The binder covered a largely helical surface of a Streptomyces DUF1048 domain-containing protein, where aliphatic and aromatic side chains lay among lysines and an arginine. All structures, and every judgment of whether binding rose, fell or held, were computed rather than measured.

Target sequence: MSIQDIIEGKRQWRAHVARVKALPPDYRIVYKEMQKYLFKVGPVDLLDGPLLPGIVDFFDEGVASGKGVLELIGTDVAAFCDDLIKDSPTYADIYQESISGKPGTAEK

Starting minibinder, 94 residues: NHLLDSDDESEYSDEELLQLRFKRAIYELNAALDDDDDDDGSDERIRRAIEELARVVRQMPPDEMREVVEAMRSVDFFENADFWQRFLAALYGN

In silico complex, binder last:
């Protein structure tokens, strides 16, 4: 971990927030709900991977197509998020595997 | 490497786990700082994120801890002097 990694990460986060604020109001509200949900679930690739930028890219396409946000993703925001991350490990999963995965509890 | 498959249960060293905790703590702090949804608990969410980040950073070697503090200062990470001072107090005061 380096000083440059922290600085670049914060710059990228600020740019991402600006993209979200540029969305139409109905899209922004749903995006904030999705981000809150995803941070709670905690997939490991949340900021380092394409998930959050990909959501904004998808929303931009919906806006360009003239769709309302619920027409684009449906009315169950959590179900949509669960589908997006169904194959993604979470921080809790990885931590549990590291502390429970090799014990002398594997019987001899 | 088979990071999440079950072929090797010791895929993450203690150092790698600490870096994952650091990354998660940074995510939570960024989200808390930018949360304009105005809930009553916004400052409390930020306070908890600060304490968790400090807990992780205290486990780093002293020179690495100094580098983290310098980097966060240089970008004005908190954009708030009270939150910055709370982080420093959590890091060095206990």
């Amino acid at each position: 971990m380096s000083i440059q990694d922290i600085i670049e990460g914060k710059r990228q986060w600020r740019a991402h927030v600006a993209r979200v604020k540029a969305l139409p109001p109905d899209y922004r509200i749903v995006y904030k709900e999705m981000q809150k949900y995803l941070f709670k679930v905690g997939p490991v690739d949340l900021l380092d991977g394409p998930l959050l930028p990909g959501i904004v890219d998808f929303f931009d396409e919906g806006v360009a197509s003239g769709k309302g946000v619920l027409e684009l993703i449906g009315t169950d925001v959590a179900a949509f998020c669960d589908d997006l991350i169904k194959d993604s490990p979470t921080y809790a999963d990885i931590y549990q595997e590291s502390i429970s995965g090799k014990p002398g509890t594997a019987e001899k | 490497n088979h990071l999440l498959d079950s072929d090797d249960e010791s895929e993450y060293s203690d150092e790698e786990l600490l870096q994952l905790r650091f990354k998660r703590a940074i995510y939570e702090l960024n989200a808390a700082l930018d949360d304009d949804d105005d809930d009553d608990g916004s400052d409390e969410r930020i306070r908890r994120a600060i304490e968790e980040l400090a807990r992780v950073v205290r486990q780093m070697p002293p020179d690495e801890m100094r580098e983290v503090v310098e980097a966060m200062r240089s970008v004005d990470f908190f954009e708030n002097a009270d939150f910055w001072q709370r982080f420093l107090a959590a890091l060095y005061g206990n």

The binder's first helix ran along target Trp13, Phe39, Leu47 and Tyr91, while its third helix and the following loop met target Ile3, Ile6, Ile7, Lys10 and Arg14. Below, residues belong to the binder unless marked as the target's.

The first candidate, with alanine in place of Ser42, behaved in the model much like the starting design, which remained the incumbent. Neither side chain at this second-helix position engaged the target, although Glu67 lost its contact with target Ile3.

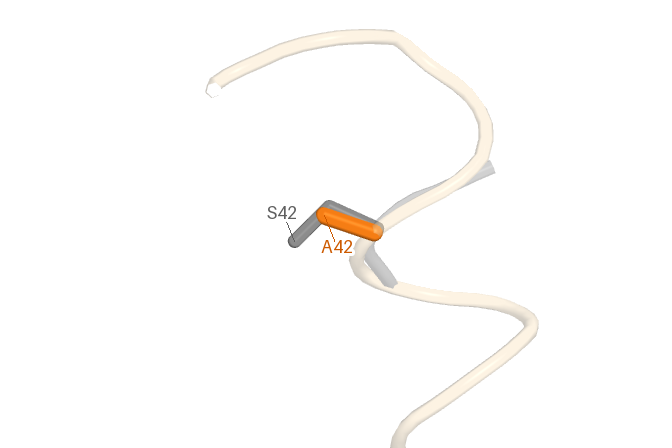
Alanine in place of Ser42, with the old side chain gray and the new orange; target residues, blue in close-ups, are too distant to appear. Each close-up shows one of several predicted models, with close polar atoms joined by dashes; some don't hold up in repeat predictions, and the text doesn't count them.

Serine in place of Ala31, asparagine in place of Asp36 and proline in place of Asp76 were predicted to make a far looser binder. No reliable pose emerged. Proline may have distorted the loop where Asp76 made a backbone hydrogen bond to target Arg14, but its effect was not isolated.

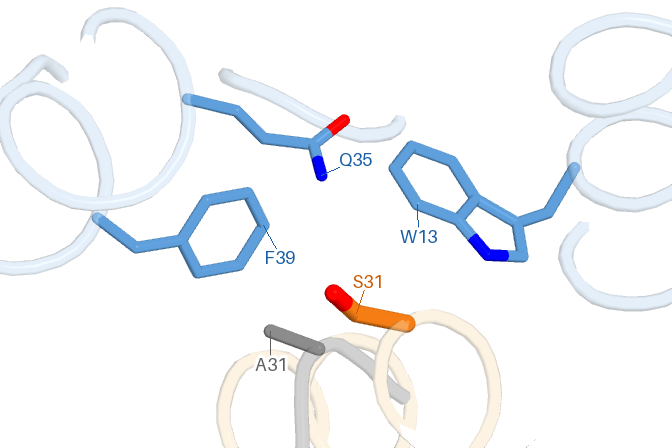
Serine in place of Ala31, with target Trp13, Gln35 and Phe39.

Assessed with serine in place of Asn1, the binder was predicted to perform like the incumbent. The terminal residue stayed free of lasting contacts, and a shifted pose pairing Asp37 with target Lys36 brought no evident benefit.

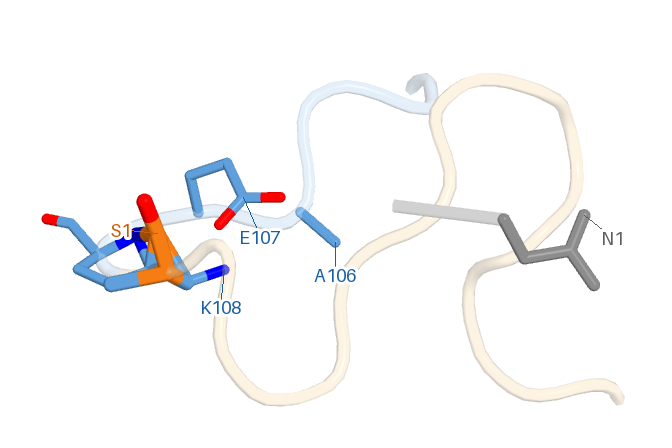
Serine in place of Asn1, with target Ala106, Glu107 and Lys108 and the old binder overlaid on the new pose.

With alanine in place of Glu28, predicted affinity was raised. The first-helix glutamate had only grazed target Phe39, whereas alanine packed against it, as did Arg24. Leu20 also reached target Ile94, and Lys23 target Leu47. Removing a charge beside the aromatic ring plausibly let the helix settle closer. This candidate became the incumbent.

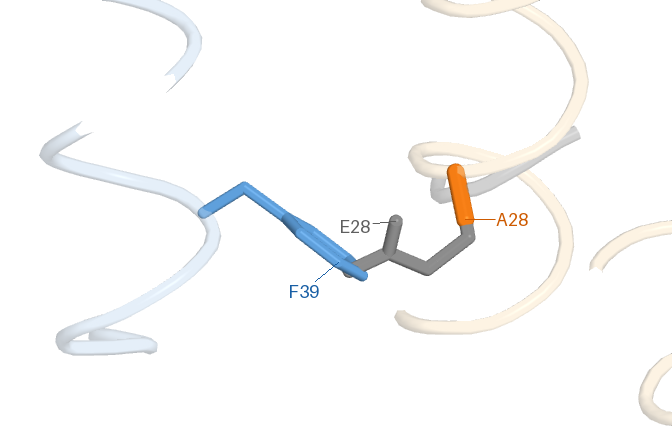
Alanine in place of Glu28, with target Phe39.

The candidate with histidine in place of Ser74 and proline in place of Val75 was predicted to bind much less strongly. Histidine gained packing against target Ile7, but proline gave up valine's contacts with target Ile7, Lys10 and Arg14, and Asp76 lost its backbone hydrogen bond. Proline may have deformed the end of the third helix.

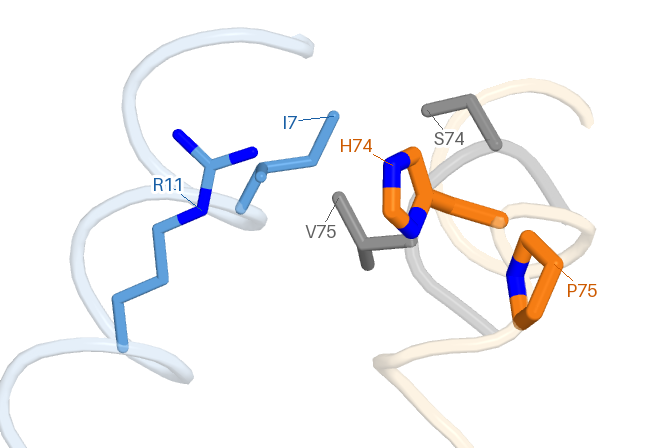
Histidine in place of Ser74 and proline in place of Val75, with target Ile7 and Arg11 and the old binder overlaid on the new pose.

The variant with glycine in place of Asp76 behaved in the model as a severely compromised binder. The backbone hydrogen bond to target Arg14 survived, but the pose moved, parting Arg24 from target Phe39 and Val68 from target Ile6. Glycine may have made the loop too flexible, or removed a useful negative charge near the arginine.

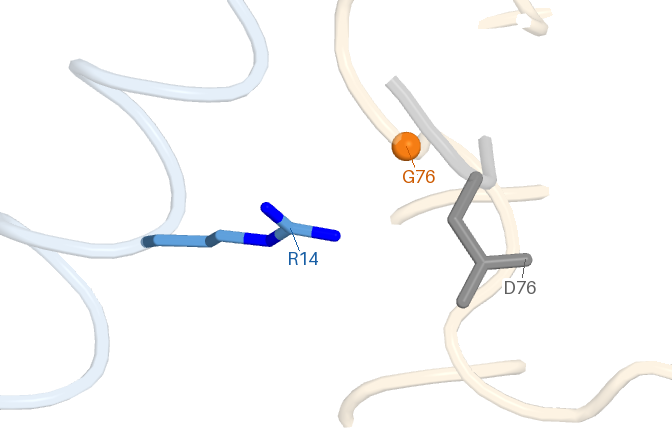
Glycine in place of Asp76, with target Arg14.

Aspartate in place of Val75 was computed to make the binder far looser. It scarcely reached target Ile7 and Lys10, against which valine had nestled, and the backbone hydrogen bonds from positions 75 and 76 to target Arg14 disappeared. Together with the proline candidate, this suggested a need for a nonpolar residue compatible with the helix.

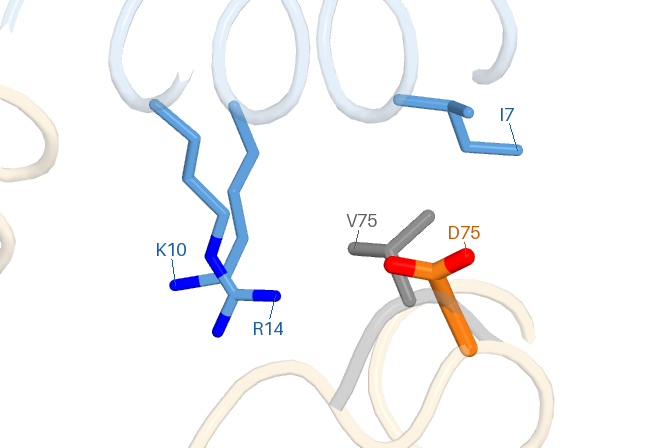
Aspartate in place of Val75, with target Ile7, Lys10 and Arg14.

Assessed with asparagine in place of Leu3 and arginine in place of Asn30, the binder was predicted to underperform the incumbent by a wide margin. Position 3 stayed off the interface. Asn30 had hydrogen-bonded to target Lys10; arginine instead reached target Leu47 and the backbone of target Ile6 in a shifted pose, perhaps because it was too long for the original site.

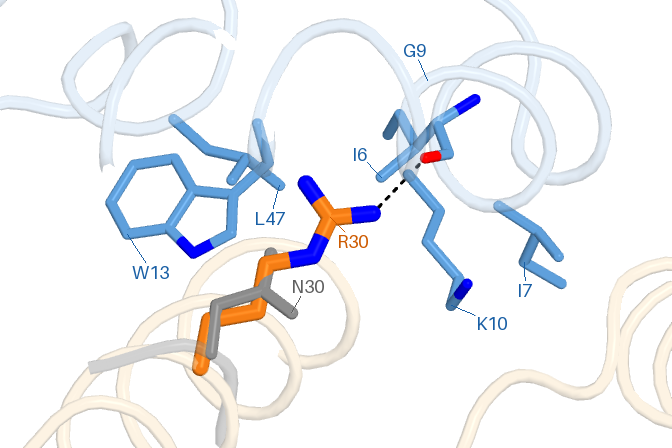
Arginine in place of Asn30, with target Ile6, Ile7, Gly9, Lys10, Trp13 and Leu47.

With glutamate in place of Asp14, arginine in place of Ala49 and leucine in place of Arg86, predicted affinity was sharply lowered. The candidate could not be placed reliably on the target. None of the original residues, in the first, second and fourth helices, had held the target, so contacts did not explain the loss.

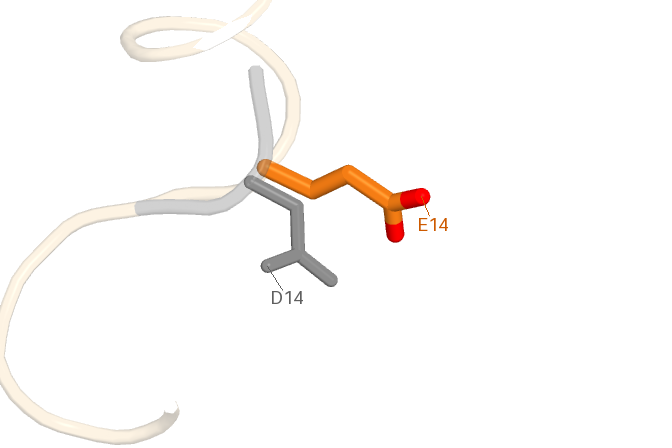
Glutamate in place of Asp14, overlaid on the earlier design's pose, with no target residue nearby.

The candidate with leucine in place of Tyr27, arginine in place of Asp43 and glutamate in place of Trp84 was predicted to bind more strongly. On the first helix, leucine kept tyrosine's packing against target Trp13, Phe39, Leu46 and Leu47 while giving up target Gln35 and Leu52. A compact nonpolar side chain may have suited this hydrophobic patch better, although the other substitutions, both outside the interface, could have contributed. All three were carried forward.

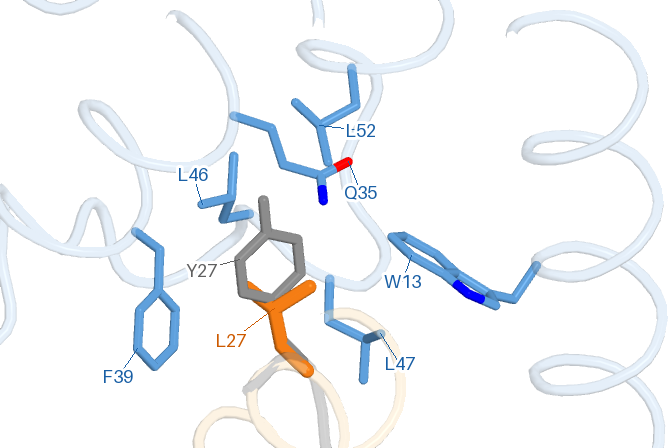
Leucine in place of Tyr27, with target Trp13, Gln35, Phe39, Leu46, Leu47 and Leu52.

The variant with glutamine in place of both Leu33 and Met65 behaved in the model as a compromised binder. Position 33 still only brushed target Lys10 and position 65 remained out of contact, yet the pose shifted and Gln19 and Ile26 released target Met1. The two hydrophobic residues may have supported the binder's own fold.

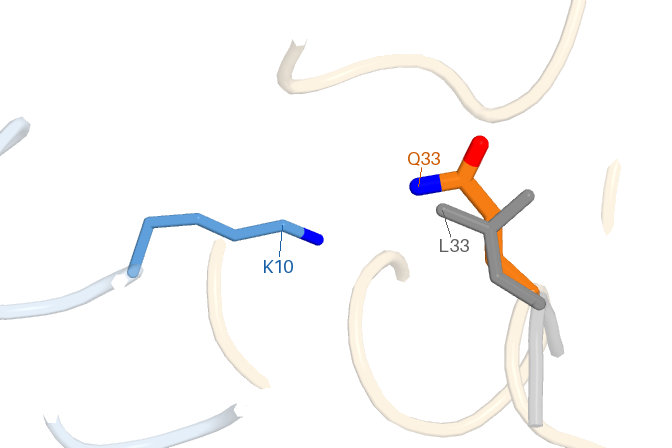
Glutamine in place of Leu33, with target Lys10.

Serine in place of Asn1 and glutamate in place of Asp36 were predicted to make the binder neither tighter nor looser. The terminus remained free, and the longer acidic side chain in the loop only just reached target Lys32. The incumbent was retained.

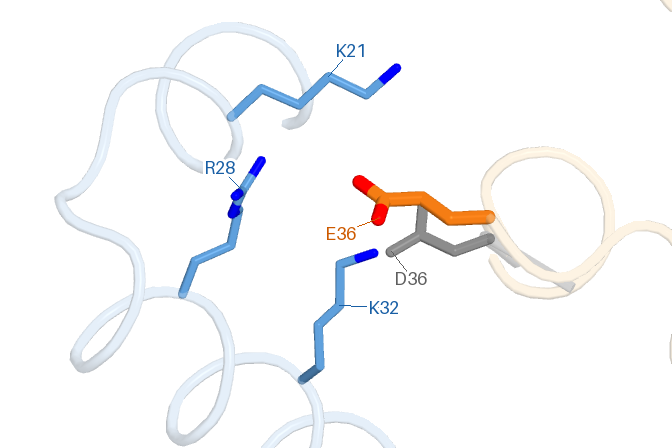
Glutamate in place of Asp36, with target Lys21, Arg28 and Lys32.

Assessed with valine in place of Leu4 and proline in place of Ala28, the binder was predicted to fall far short of the incumbent. Position 4 had no lasting contact in either form. As the pose moved, position 28 left target Phe39 and Leu27 left target Trp13, consistent with proline disrupting the first helix.

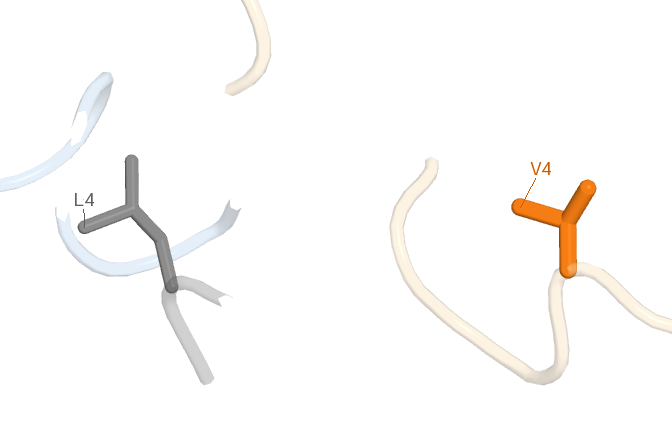
Valine in place of Leu4, with the old binder overlaid on the new pose and no target residue nearby.

With tyrosine in place of both His2 and Arg24, and valine in place of Ile26, predicted affinity was lowered. Position 2 stayed unengaged. In a shifted pose, Tyr24 kept the hydrogen bond to the backbone of target Phe39 but traded packing against target Phe39 and Tyr91 for target Gly42 and Leu47. The shorter Val26 lost target Met1 and Leu47. Either first-helix change could have been responsible.

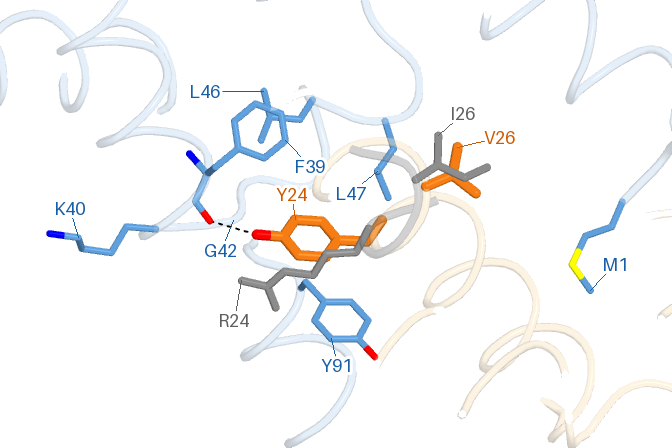
Tyrosine in place of Arg24 and valine in place of Ile26, with target Met1, Phe39, Lys40, Gly42, Leu46, Leu47 and Tyr91.

The candidate with asparagine in place of His2 was predicted to bind about as strongly as the incumbent and was not adopted. Neither residue in this terminal loop held the target.

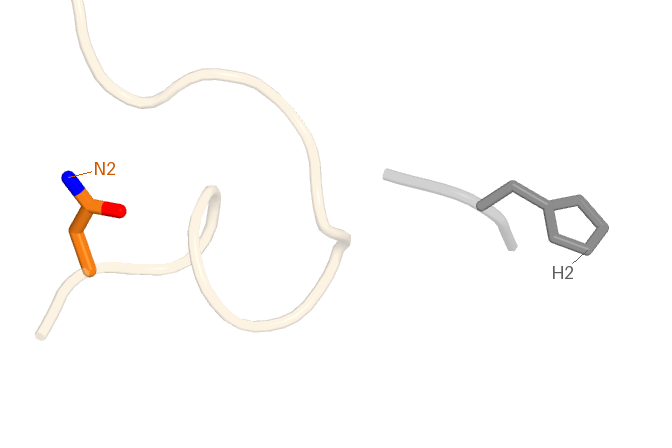
Asparagine in place of His2, with the old binder overlaid on the new pose and no target residue nearby.

The variant with isoleucine in place of both Ala31 and Val68 behaved in the model as an improved binder. Alanine had merely skimmed target Trp13 and Gln35; Ile31 packed against both and against target Phe39. Ile68 preserved the third helix's contact with target Ile6. Filling space beside the aromatic rings was a plausible cause, though neither substitution was tested alone. Both passed into the incumbent.

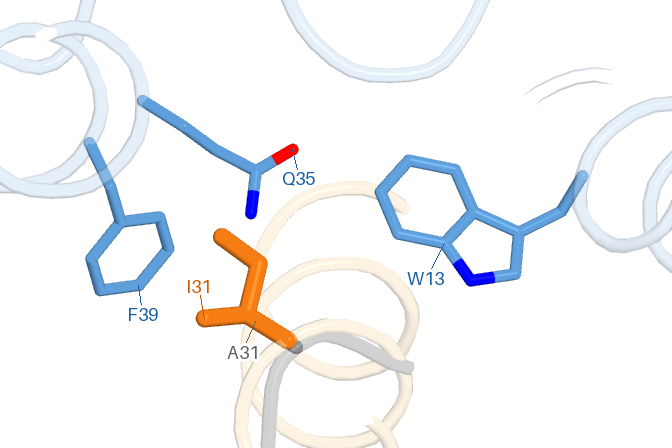
Isoleucine in place of Ala31, with target Trp13, Gln35 and Phe39.

Valine in place of Leu27 and aspartate in place of Phe77 were computed to make a much looser binder. Valine no longer reached target Trp13. In the loop, aspartate formed salt bridges with target Lys10 and Arg14 but forfeited phenylalanine's packing against target Ile6 and Lys10, while Glu79 lost its bridge to that lysine. The new charge pairs apparently could not make up for the lost packing.

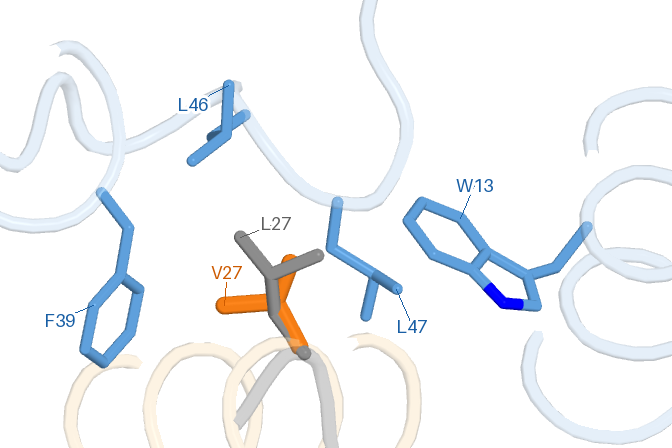
Valine in place of Leu27, with target Trp13, Phe39, Leu46 and Leu47.

Assessed with lysine in place of Leu4, the binder was predicted to perform like the incumbent, which was kept. This loop position stayed clear of the target, and Leu20 lost its packing against target Tyr91 at no apparent cost.

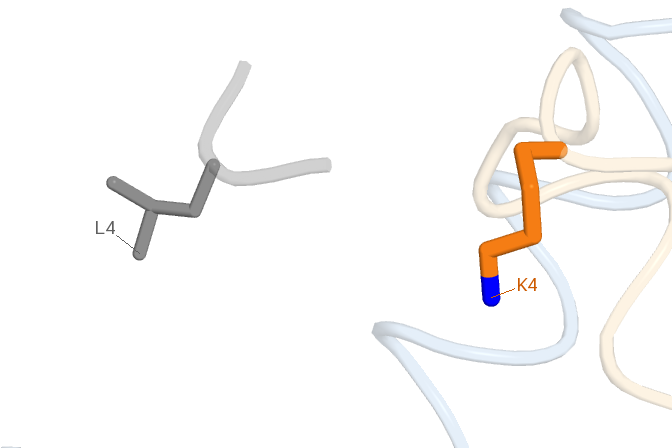
Lysine in place of Leu4, with the old binder overlaid on the new pose and no target residue nearby.

With asparagine in place of His2 and alanine in place of Asp5, predicted affinity was essentially unchanged. Neither loop position made a persistent target contact before or after, and the incumbent stood.

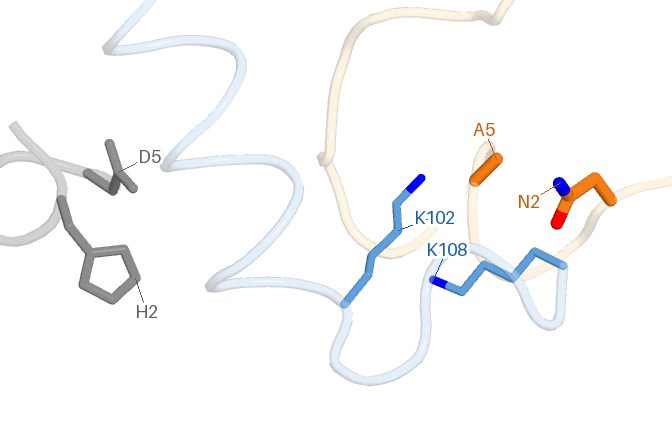
Asparagine in place of His2 and alanine in place of Asp5, with target Lys102 and Lys108 and the old binder overlaid on the new pose.

The best design carried six substitutions, giving Leu27, Ala28, Ile31, Arg43, Ile68 and Glu84. It had a confidently modelled interface and was predicted to bind far better than the starting design.

Final sequence: NHLLDSDDESEYSDEELLQLRFKRAILALNIALDDDDDDDGSRERIRRAIEELARVVRQMPPDEMREIVEAMRSVDFFENADFEQRFLAALYGN

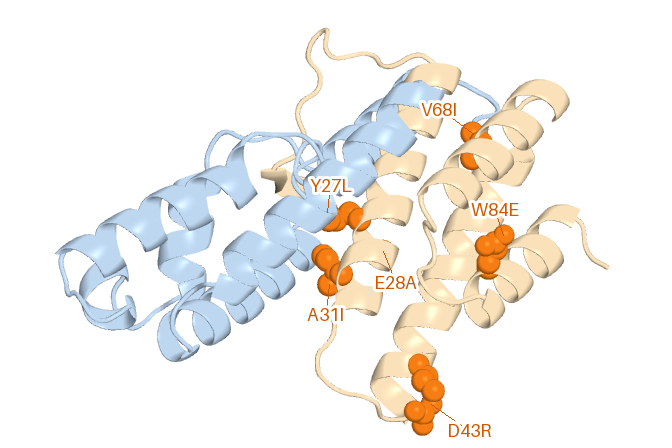
The final complex, with the target pale blue, the binder pale orange and side chains that differ from the start as orange spheres.

Overall, the predictions favored a first helix that presented a nonpolar face to the patch around target Trp13, Phe39, Leu46 and Leu47: leucine at 27, alanine at 28 and isoleucine at 31, of which only the alanine was tested alone. Around that face, they favored keeping Arg24 against target Phe39 and Tyr91, Ile26 against target Met1 and Leu47, and the short, polar Asn30 beside target Lys10. On the third helix and following loop, they favored hydrophobic residues at 68, 75 and 77 against target Ile6, Ile7 and Lys10, with aspartate at 76. Salt bridges bordered the packing, joining Lys23 to target Asp48, Asp34 and Asp36 to target Lys32, and Glu79 to target Lys10 and Arg14.

The predictions disfavored aspartate at 75 and glycine at 76. Less directly, from combined substitutions, they argued against proline in the contacting segments, arginine at 30, valine at 26 or 27, aspartate at 77 and glutamine at 33 and 65. Changes confined to the binder's first few residues made little predicted difference, but distance from the interface did not make substitutions in its helices safe.